# Mutating a minibinder against a DUF2384 domain-containing protein

The target is a DUF2384 domain-containing protein from Rhodohalobacter sp. SW132.

Target sequence: MLMSEYPSNNIFRDAGVAYVSQNEAEKVKMVRAGLLKESIEKLSEITSISVKDLVTVLPVSERQFNRYDSNTRLKKDLSEHVLIIADVLLKGTDVFGSPEKFKTWVFTPNTALGSEKPFTLLDTSFGAALVTDLLGRIEHGVYS

Starting binder: QLEEILREFQEYFRAYLQLAKEIRKILKKEGNPEALEEFEAIDQIIFEQFQQLEQQLIEEAERRERERRRRRQ

Here is the predicted structure of the unmutated complex.
Amino acid sequence: MLMSEYPSNNIFRDAGVAYVSQNEAEKVKMVRAGLLKESIEKLSEITSISVKDLVTVLPVSERQFNRYDSNTRLKKDLSEHVLIIADVLLKGTDVFGSPEKFKTWVFTPNTALGSEKPFTLLDTSFGAALVTDLLGRIEHGVYS
Amino acid sequence: QLEEILREFQEYFRAYLQLAKEIRKILKKEGNPEALEEFEAIDQIIFEQFQQLEQQLIEEAERRERERRRRRQ
């Protein structure tokens, strides 16, 4: 974190790790340093998606998550998945123009997904990629 | 054709999303929190109606395709 100041991203600025929806090299550094548990709480605040809901798609049990202090450094696999879903959730918020509209969409069963909620797909990187593709189609007008 | 109507509706829906983003940007820049709150409430209602109608059109299109396949048995 010796570079030019990244845009303020409340989600990950603590502990000297600033989230930037930029390049993959910075995400590697963030994952290796380990995100703070507080990062999940800040993601919840920005997206208006409850922490309880976010935990359902993260590789951590609710019981273990509740044991963490806010300054606990998350393991590498958990940190990586938090960044994966943060990218999707922040993109979705931008595509729909508000957290509330995106929340409505991401939790509404979608006929194109066999009546699954897009949110439930975020528990794997493959599902996150599918949701990202769908958001891109909504944003750029390639409905088929 | 229903598929063509659905495609045109989806273009309107996308256009509305872009318009709403521009309006929100303007209201935030003006620093009028009351106007922004009123816009957000109206915008949410309109958005939900667009989403509901889109799902209905998709479901009807799928229903007609299933009927067409059954008639080919």

All structures and binding effects here are computed, not measured.

## Ala20 to Ser, Gln51 to Ile

The first mutant changes binder Ala20 to Ser and Gln51 to Ile, and predicted affinity increases. Ala20, in helix 1, only grazes target Lys101, whereas serine hydrogen-bonds to it. Binder Tyr16 also gains a hydrogen bond to that lysine, while Asp43 stops packing against it.

In helix 2, Gln51 skims target Thr104, Trp105 and Thr108. Isoleucine packs against the tryptophan, a natural partner for a hydrocarbon side chain. Either mutation could explain the gain, and both enter the incumbent, the best design so far.

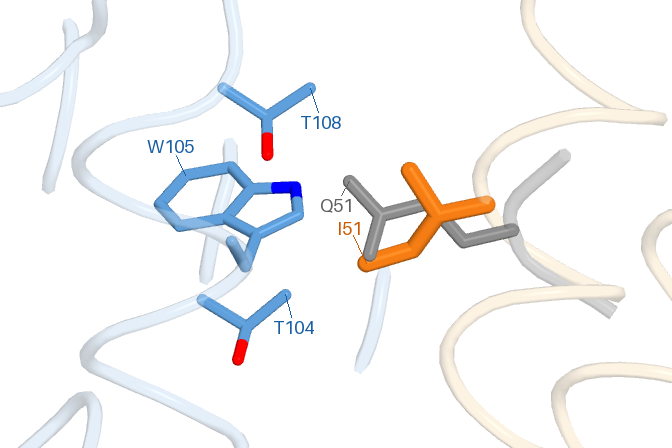
Gln51 to Ile near target Thr104, Trp105 and Thr108, with the old side chain gray, the new one orange and target residues blue. The close-ups each come from a single predicted structure, whose polar contacts are dashed; the text follows the consensus of the predictions, so the two can differ.

## Gln44 to Leu, Gln55 to Asn, Glu62 to Gln

With Gln44 to Leu, Gln55 to Asn and Glu62 to Gln, all in binder helix 2, predicted affinity increases. Position 44 trades a hydrogen bond to target Thr104 for packing against Lys101, whose long carbon stem suits leucine.

Gln55 already hydrogen-bonds to target Thr111, but the shorter asparagine also packs against it, engages it through the binder's own backbone, and bonds to the backbone of target Pro109. The shorter amide seems to fit this loop more snugly, though its contribution isn't isolated. Position 62 only brushes Thr111 either way. All three mutations are carried forward.

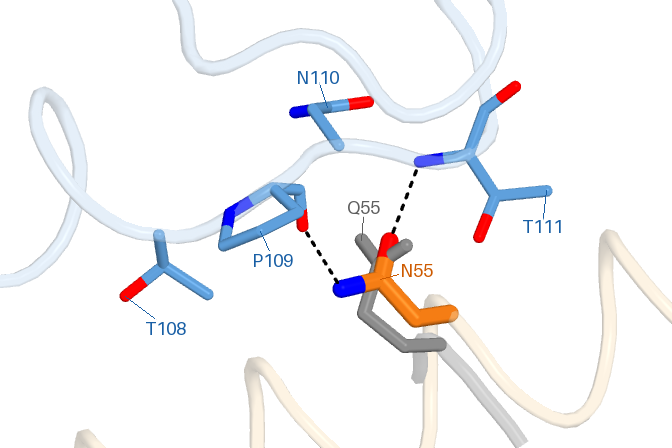
Gln55 to Asn beside target Thr108, Pro109, Asn110 and Thr111.

## Arg14 to Ala, Leu17 to Ala

Predicted affinity decreases when binder Arg14 and Leu17 both go to Ala. In helix 1, Arg14 lies against target Glu139, His140 and Gly141, and Leu17 against Phe96. Alanine is too short to maintain either set of contacts. Hydrogen bonds from binder Tyr16 to target Lys101 and from binder Lys21 to the target's Val95 backbone also disappear. Uncovering the hydrophobic Phe96 is a plausible cost, but this pair can't assign the blame. The incumbent stays.

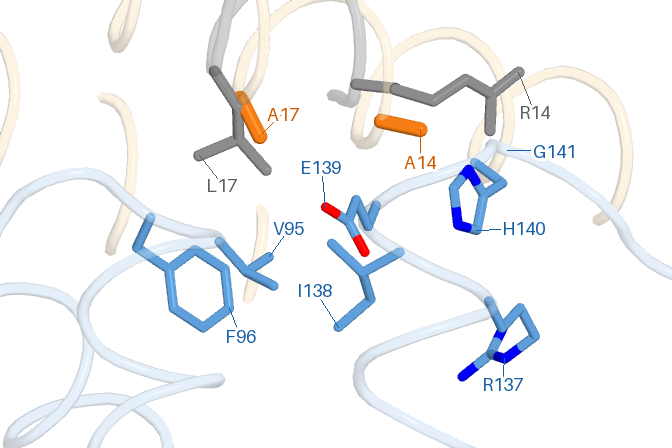
Arg14 to Ala and Leu17 to Ala near target Val95, Phe96 and Arg137 through Gly141.

## Asn55 to Tyr, Gln62 to Asn

Changing binder Asn55 to Tyr and Gln62 to Asn decreases predicted affinity sharply. The hydrogen bonds to target Pro109 and Thr111 vanish, neither new residue holds a lasting contact, and binder Phe47 comes off target Trp105. Gln62 contributed little contact, so the likelier cause is that a bulky ring can't reproduce the asparagine's close polar fit. Neither mutation is kept.

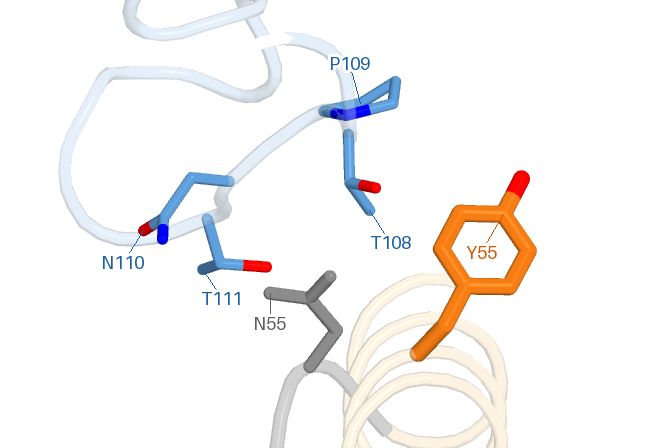
Asn55 to Tyr beside the target loop from Thr108 to Thr111.

## Gln10 to Met, Phe47 to Val

Binder Gln10 to Met with Phe47 to Val gives a large increase in predicted affinity. Gln10 has no persistent contact in the incumbent, while methionine reaches from helix 1 to target Ile138, Gly141, Val142 and Tyr143. A flexible, nonpolar chain is well suited to that largely hydrophobic patch.

In helix 2, Val47 keeps the phenylalanine's contacts with target Phe96 and Lys101 but gives up Trp105. Binder Leu6 now packs against target Tyr143, and binder Phe13 against Phe96 and Ile138, although binder Tyr16 loses its hydrogen bond and Glu48 its packing. The smaller valine may let helix 1 settle closer, or methionine may draw it in. This mutant becomes the incumbent.

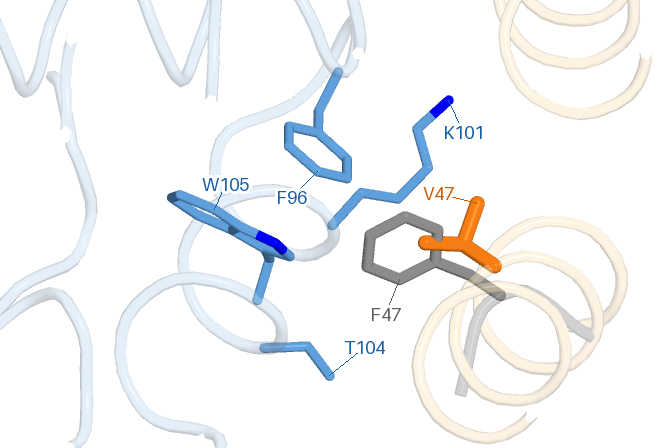
Phe47 to Val among target Phe96, Lys101, Thr104 and Trp105.

## Ile51 to Pro, Glu59 to Arg

Next come binder Ile51 to Pro and Glu59 to Arg, and predicted affinity decreases steeply. No reliable bound structure emerges, so the explanation rests on the incumbent, where Ile51 now covers target Thr104, Trp105 and Thr108 and Glu59 merely grazes Thr111. Proline lacks the backbone NH that a helix needs, so it probably distorts helix 2 as well as sacrificing packing. The mutant is dropped.

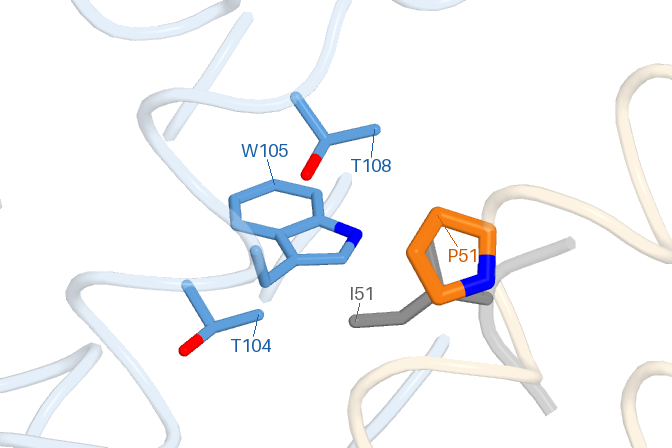
Ile51 to Pro near target Thr104, Trp105 and Thr108.

## Leu17 to Ser, Ile51 to Asn

For binder Leu17 to Ser plus Ile51 to Asn, the decrease in predicted affinity is large. The binder's placement becomes uncertain. Both mutations put a polar group where hydrocarbon met an aromatic ring, target Phe96 for position 17 and Trp105 for position 51. Burying such groups without partners is costly, which may explain the loss. Both hydrophobic residues stay.

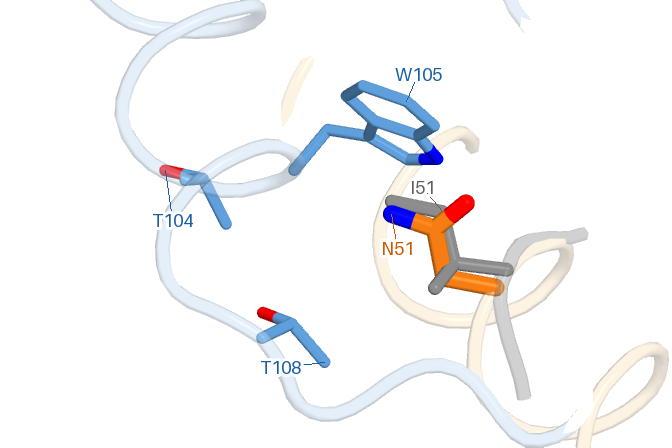
Ile51 to Asn near target Thr104, Trp105 and Thr108.

## Met10 to Val, Val47 to Glu

Pairing binder Met10 to Val with Val47 to Glu decreases predicted affinity heavily, leaving no trustworthy pose. Valine probably lacks methionine's reach across target Ile138, Val142 and Tyr143. Glutamate might look like a partner for target Lys101, but it would also put a charge against Phe96. Either could be responsible, and neither is adopted.

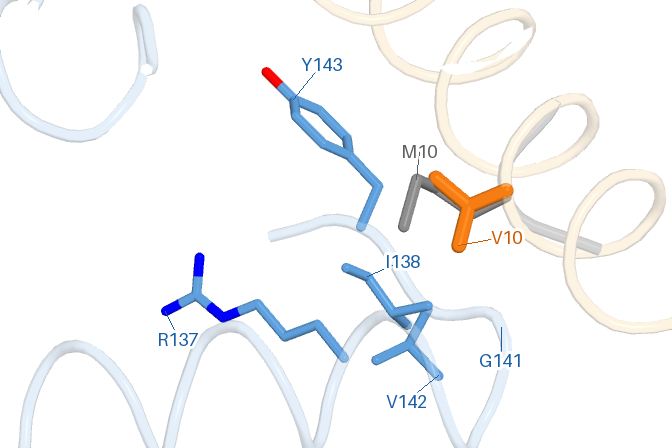
Met10 to Val, overlaid on the incumbent's pose, near target Arg137, Ile138, Gly141, Val142 and Tyr143.

## Arg14 to Ala, Arg63 to Glu

Binder Arg14 to Ala with Arg63 to Glu leaves predicted affinity about unchanged. Packing against target Glu139, His140 and Gly141 fades to a light touch, while position 63 has no regular contact with either charge. Arg14 therefore looks dispensable, which points toward Leu17 in the earlier double-alanine mutant, albeit on a different background. The incumbent is retained.

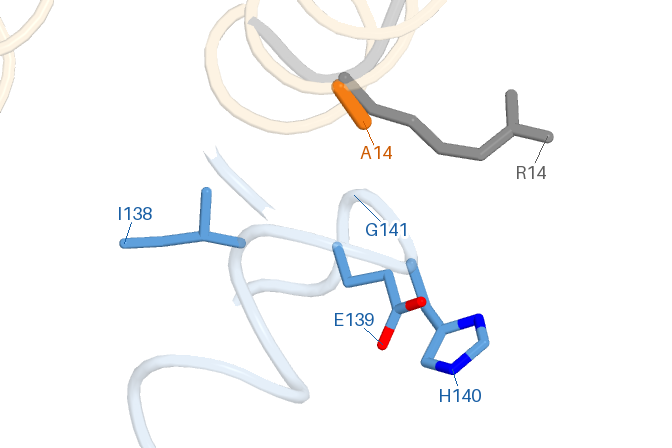
Arg14 to Ala beside target Ile138, Glu139, His140 and Gly141.

## Gln1 to Ser, Gln18 to Lys, Glu38 to Lys

Predicted affinity holds level after binder Gln1 to Ser, Gln18 to Lys and Glu38 to Lys. These sit at the N-terminus, in helix 1 and in helix 2, and none engages the target before or after. Binder Lys21 loses its hydrogen bond to the target's Val95 backbone at no evident cost. Nothing is carried forward.

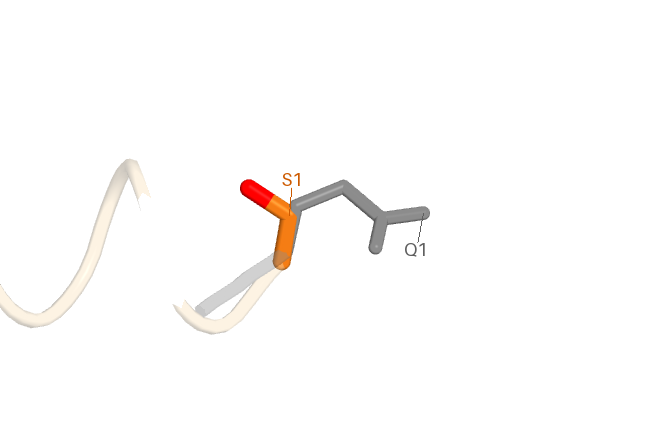
Gln1 to Ser, with no target residue close enough to draw.

## Gln1 to Ser, Ile46 to Thr, Glu59 to Ala

Combining binder Gln1 to Ser, Ile46 to Thr and Glu59 to Ala makes little difference to predicted affinity. Positions 1 and 46 stay clear of the target, and position 59 only skims target Thr111. That glutamate appears unnecessary, consistent with proline being the main trouble in the Ile51 to Pro mutant. The incumbent stands.

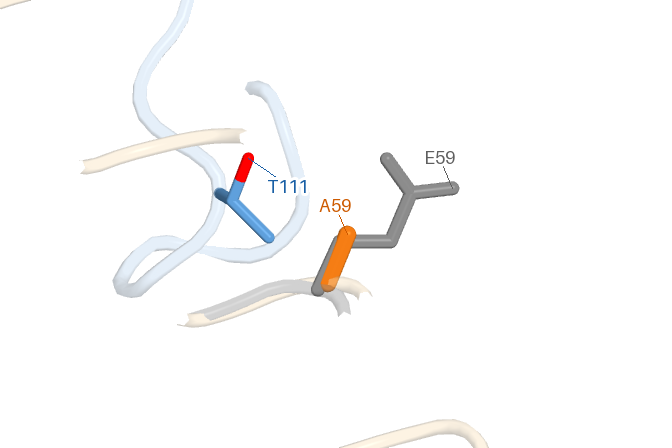
Glu59 to Ala near target Thr111.

## Arg14 to Ala, Ile58 to Val

With binder Arg14 to Ala and Ile58 to Val, predicted affinity is essentially the same. Alanine again just brushes target Ile138 through Gly141. Valine, one carbon smaller than isoleucine, still packs against target Thr111, so either branched side chain seems adequate. Neither change is taken up.

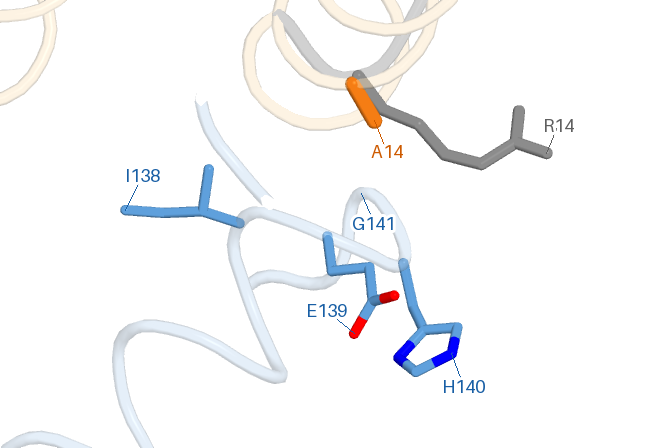
Arg14 to Ala alongside target Ile138 through Gly141.

## Leu6 to Ile, Leu17 to Ala, Arg24 to Lys

Three helix 1 mutations, Leu6 to Ile, Leu17 to Ala and Arg24 to Lys, bring a large decrease in predicted affinity. The complex can't be modelled with confidence. In the incumbent, Leu6 rests on target Tyr143 and Arg24 hardly reaches Gly97 and Ser98, and both get conservative replacements. Losing Leu17 from target Phe96 is the stronger suspect, since each mutant that shrinks it fares worse. This one is discarded.

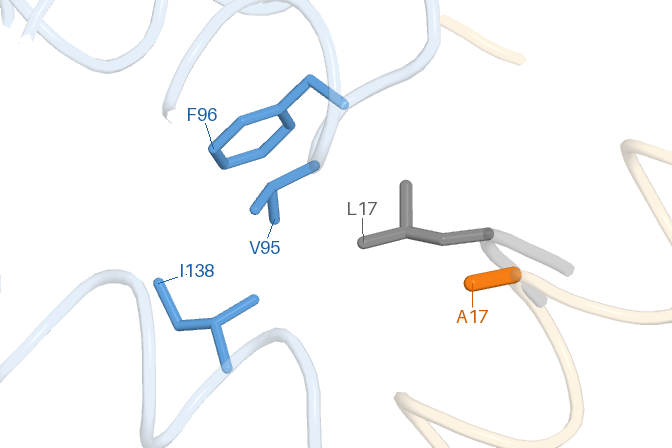
Leu17 to Ala near target Val95, Phe96 and Ile138.

## Glu11 to Gln, Gln18 to Lys

Binder Glu11 to Gln and Gln18 to Lys produce no real shift in predicted affinity. Position 11 grazes target Gly141 whether charged or neutral, and position 18 remains out of contact. Charge seems unimportant at these helix 1 sites, and the incumbent is unchanged.

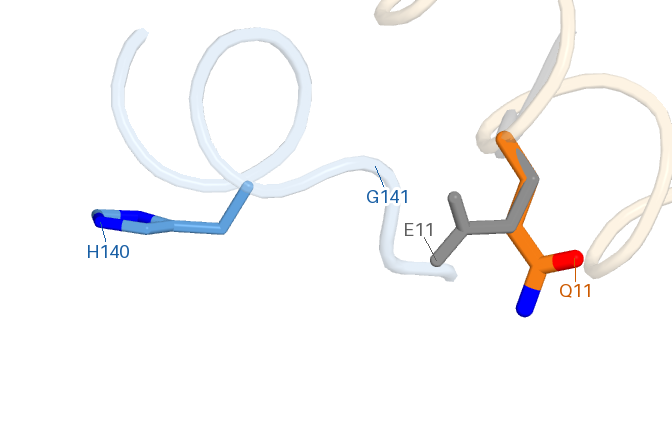
Glu11 to Gln near target His140 and Gly141.

## Glu11 to Gln, Glu59 to Ala

When binder Glu11 to Gln accompanies Glu59 to Ala, predicted affinity stays flat. Their contacts with target Gly141 and Thr111, respectively, remain marginal. A salt bridge appears between binder Lys28 and target Glu5 but brings no clear benefit, so the mutant is set aside.

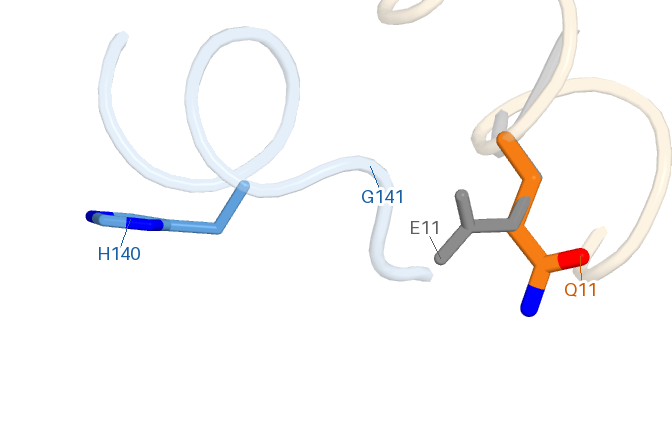
Glu11 to Gln beside target His140 and Gly141.

## Asp43 to Val, Leu44 to Ile, Glu48 to Trp

Mutating binder Asp43 to Val, Leu44 to Ile and Glu48 to Trp decreases predicted affinity substantially. No dependable pose results. Valine can't replace the salt bridge from Asp43 to target Lys101, isoleucine reshapes the packing on that same lysine, and tryptophan adds bulk where Glu48 only skimmed target Thr104. Any of these could contribute, and all are rejected.

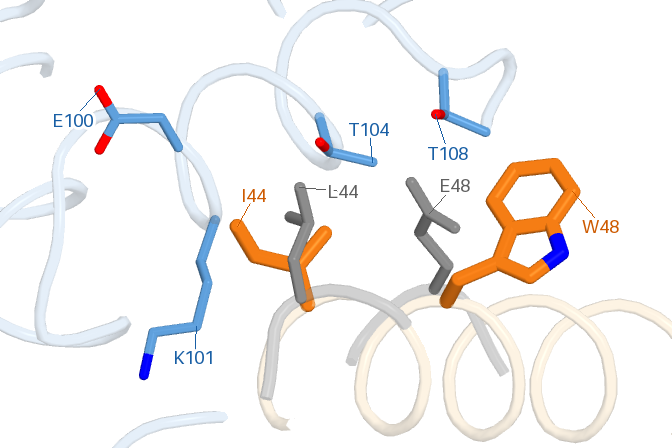
Glu48 to Trp and Leu44 to Ile, overlaid on the incumbent's pose, near target Glu100, Lys101, Thr104 and Thr108.

## Leu44 to Pro, Asn55 to Phe

After binder Leu44 to Pro and Asn55 to Phe, predicted affinity decreases drastically. The bound arrangement is unresolved, but there are two likely causes. Proline may disrupt helix 2 where it meets target Lys101, and phenylalanine's side chain can't hydrogen-bond to target Pro109 or Thr111. The incumbent keeps its place.

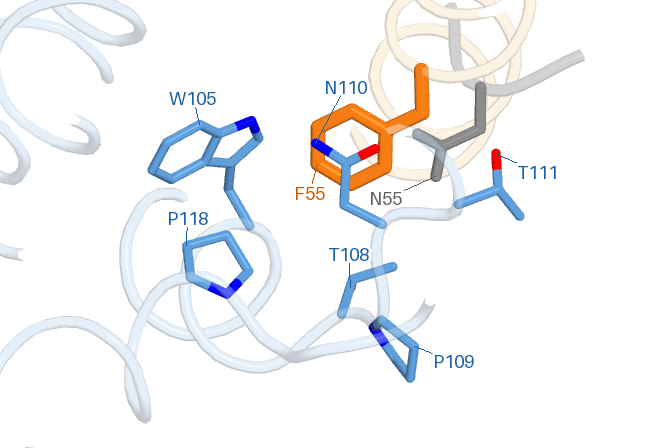
Asn55 to Phe near target Trp105, Thr108 through Thr111, and Pro118.

## Glu48 to Pro, Glu59 to Asn

A large decrease in predicted affinity follows binder Glu48 to Pro and Glu59 to Asn. Their own contacts, with target Thr104 and Thr111, are faint before and after and don't explain it. Elsewhere, binder Asn55 loses its backbone hydrogen bond to target Thr111, and binder Lys21 its bond to target Val95. Proline plausibly disturbs helix 2 enough to weaken contacts further along. Both mutations are dropped.

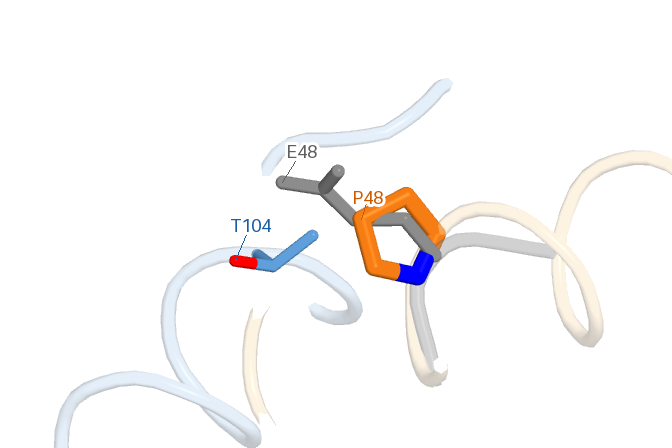
Glu48 to Pro near target Thr104.

## Ser20 to Arg, Arg24 to Glu

Binder Ser20 to Arg together with Arg24 to Glu decreases predicted affinity greatly, with no convincing placement on the target. Arginine would put a large cation where serine hydrogen-bonds to target Lys101, inviting crowding and repulsion. The charge reversal at position 24, on the fringe of target Gly97 and Ser98, may also matter. Neither is kept.

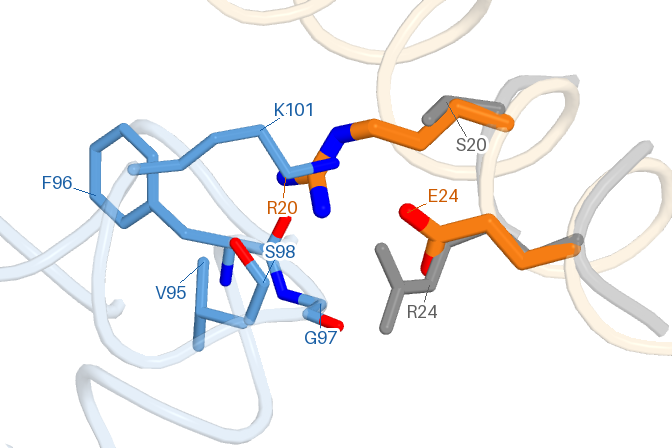
Ser20 to Arg and Arg24 to Glu, overlaid on the incumbent's pose, near target Val95 through Ser98 and Lys101.

## The resulting design

The best design is the incumbent established by Gln10 to Met and Phe47 to Val, which also carries Ser20, Leu44, Ile51, Asn55 and Gln62. Its interface is confidently modelled, and its predicted affinity is far above the starting binder's.

Final binder: QLEEILREFMEYFRAYLQLSKEIRKILKKEGNPEALEEFEAIDLIIVEQFIQLENQLIEEAQRRERERRRRRQ

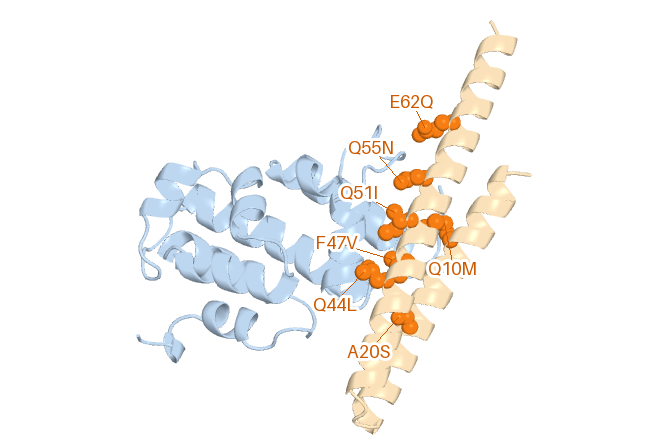
The final complex, with the target pale blue, the binder pale orange and side chains that differ from the start as orange spheres.

## What this target wants

The predictions favor a hydrophobic contact surface spanning both binder helices. That means a long, flexible Met10 on the target's Ile138, Val142 and Tyr143 patch, flanked by binder Leu6 and Phe13. Binder Leu17 and a compact Val47 cover target Phe96, and binder Ile51 covers Trp105.

Around that surface, they favor short polar side chains: binder Ser20 and Asp43 for target Lys101, with Leu44 along its stem, and binder Asn55 for the target's Pro109 to Thr111 loop. Binder positions 11, 14, 18 and 58 tolerate the substitutions tried in the final background, and 59 accepts alanine.

Since mutations came in groups, individual effects are inferred. Still, the predictions argue against proline in helix 2, aromatic rings at 55, shrinking 10 or 17, polar or charged residues at 17, 47 or 51, and a bulky positive charge facing target Lys101.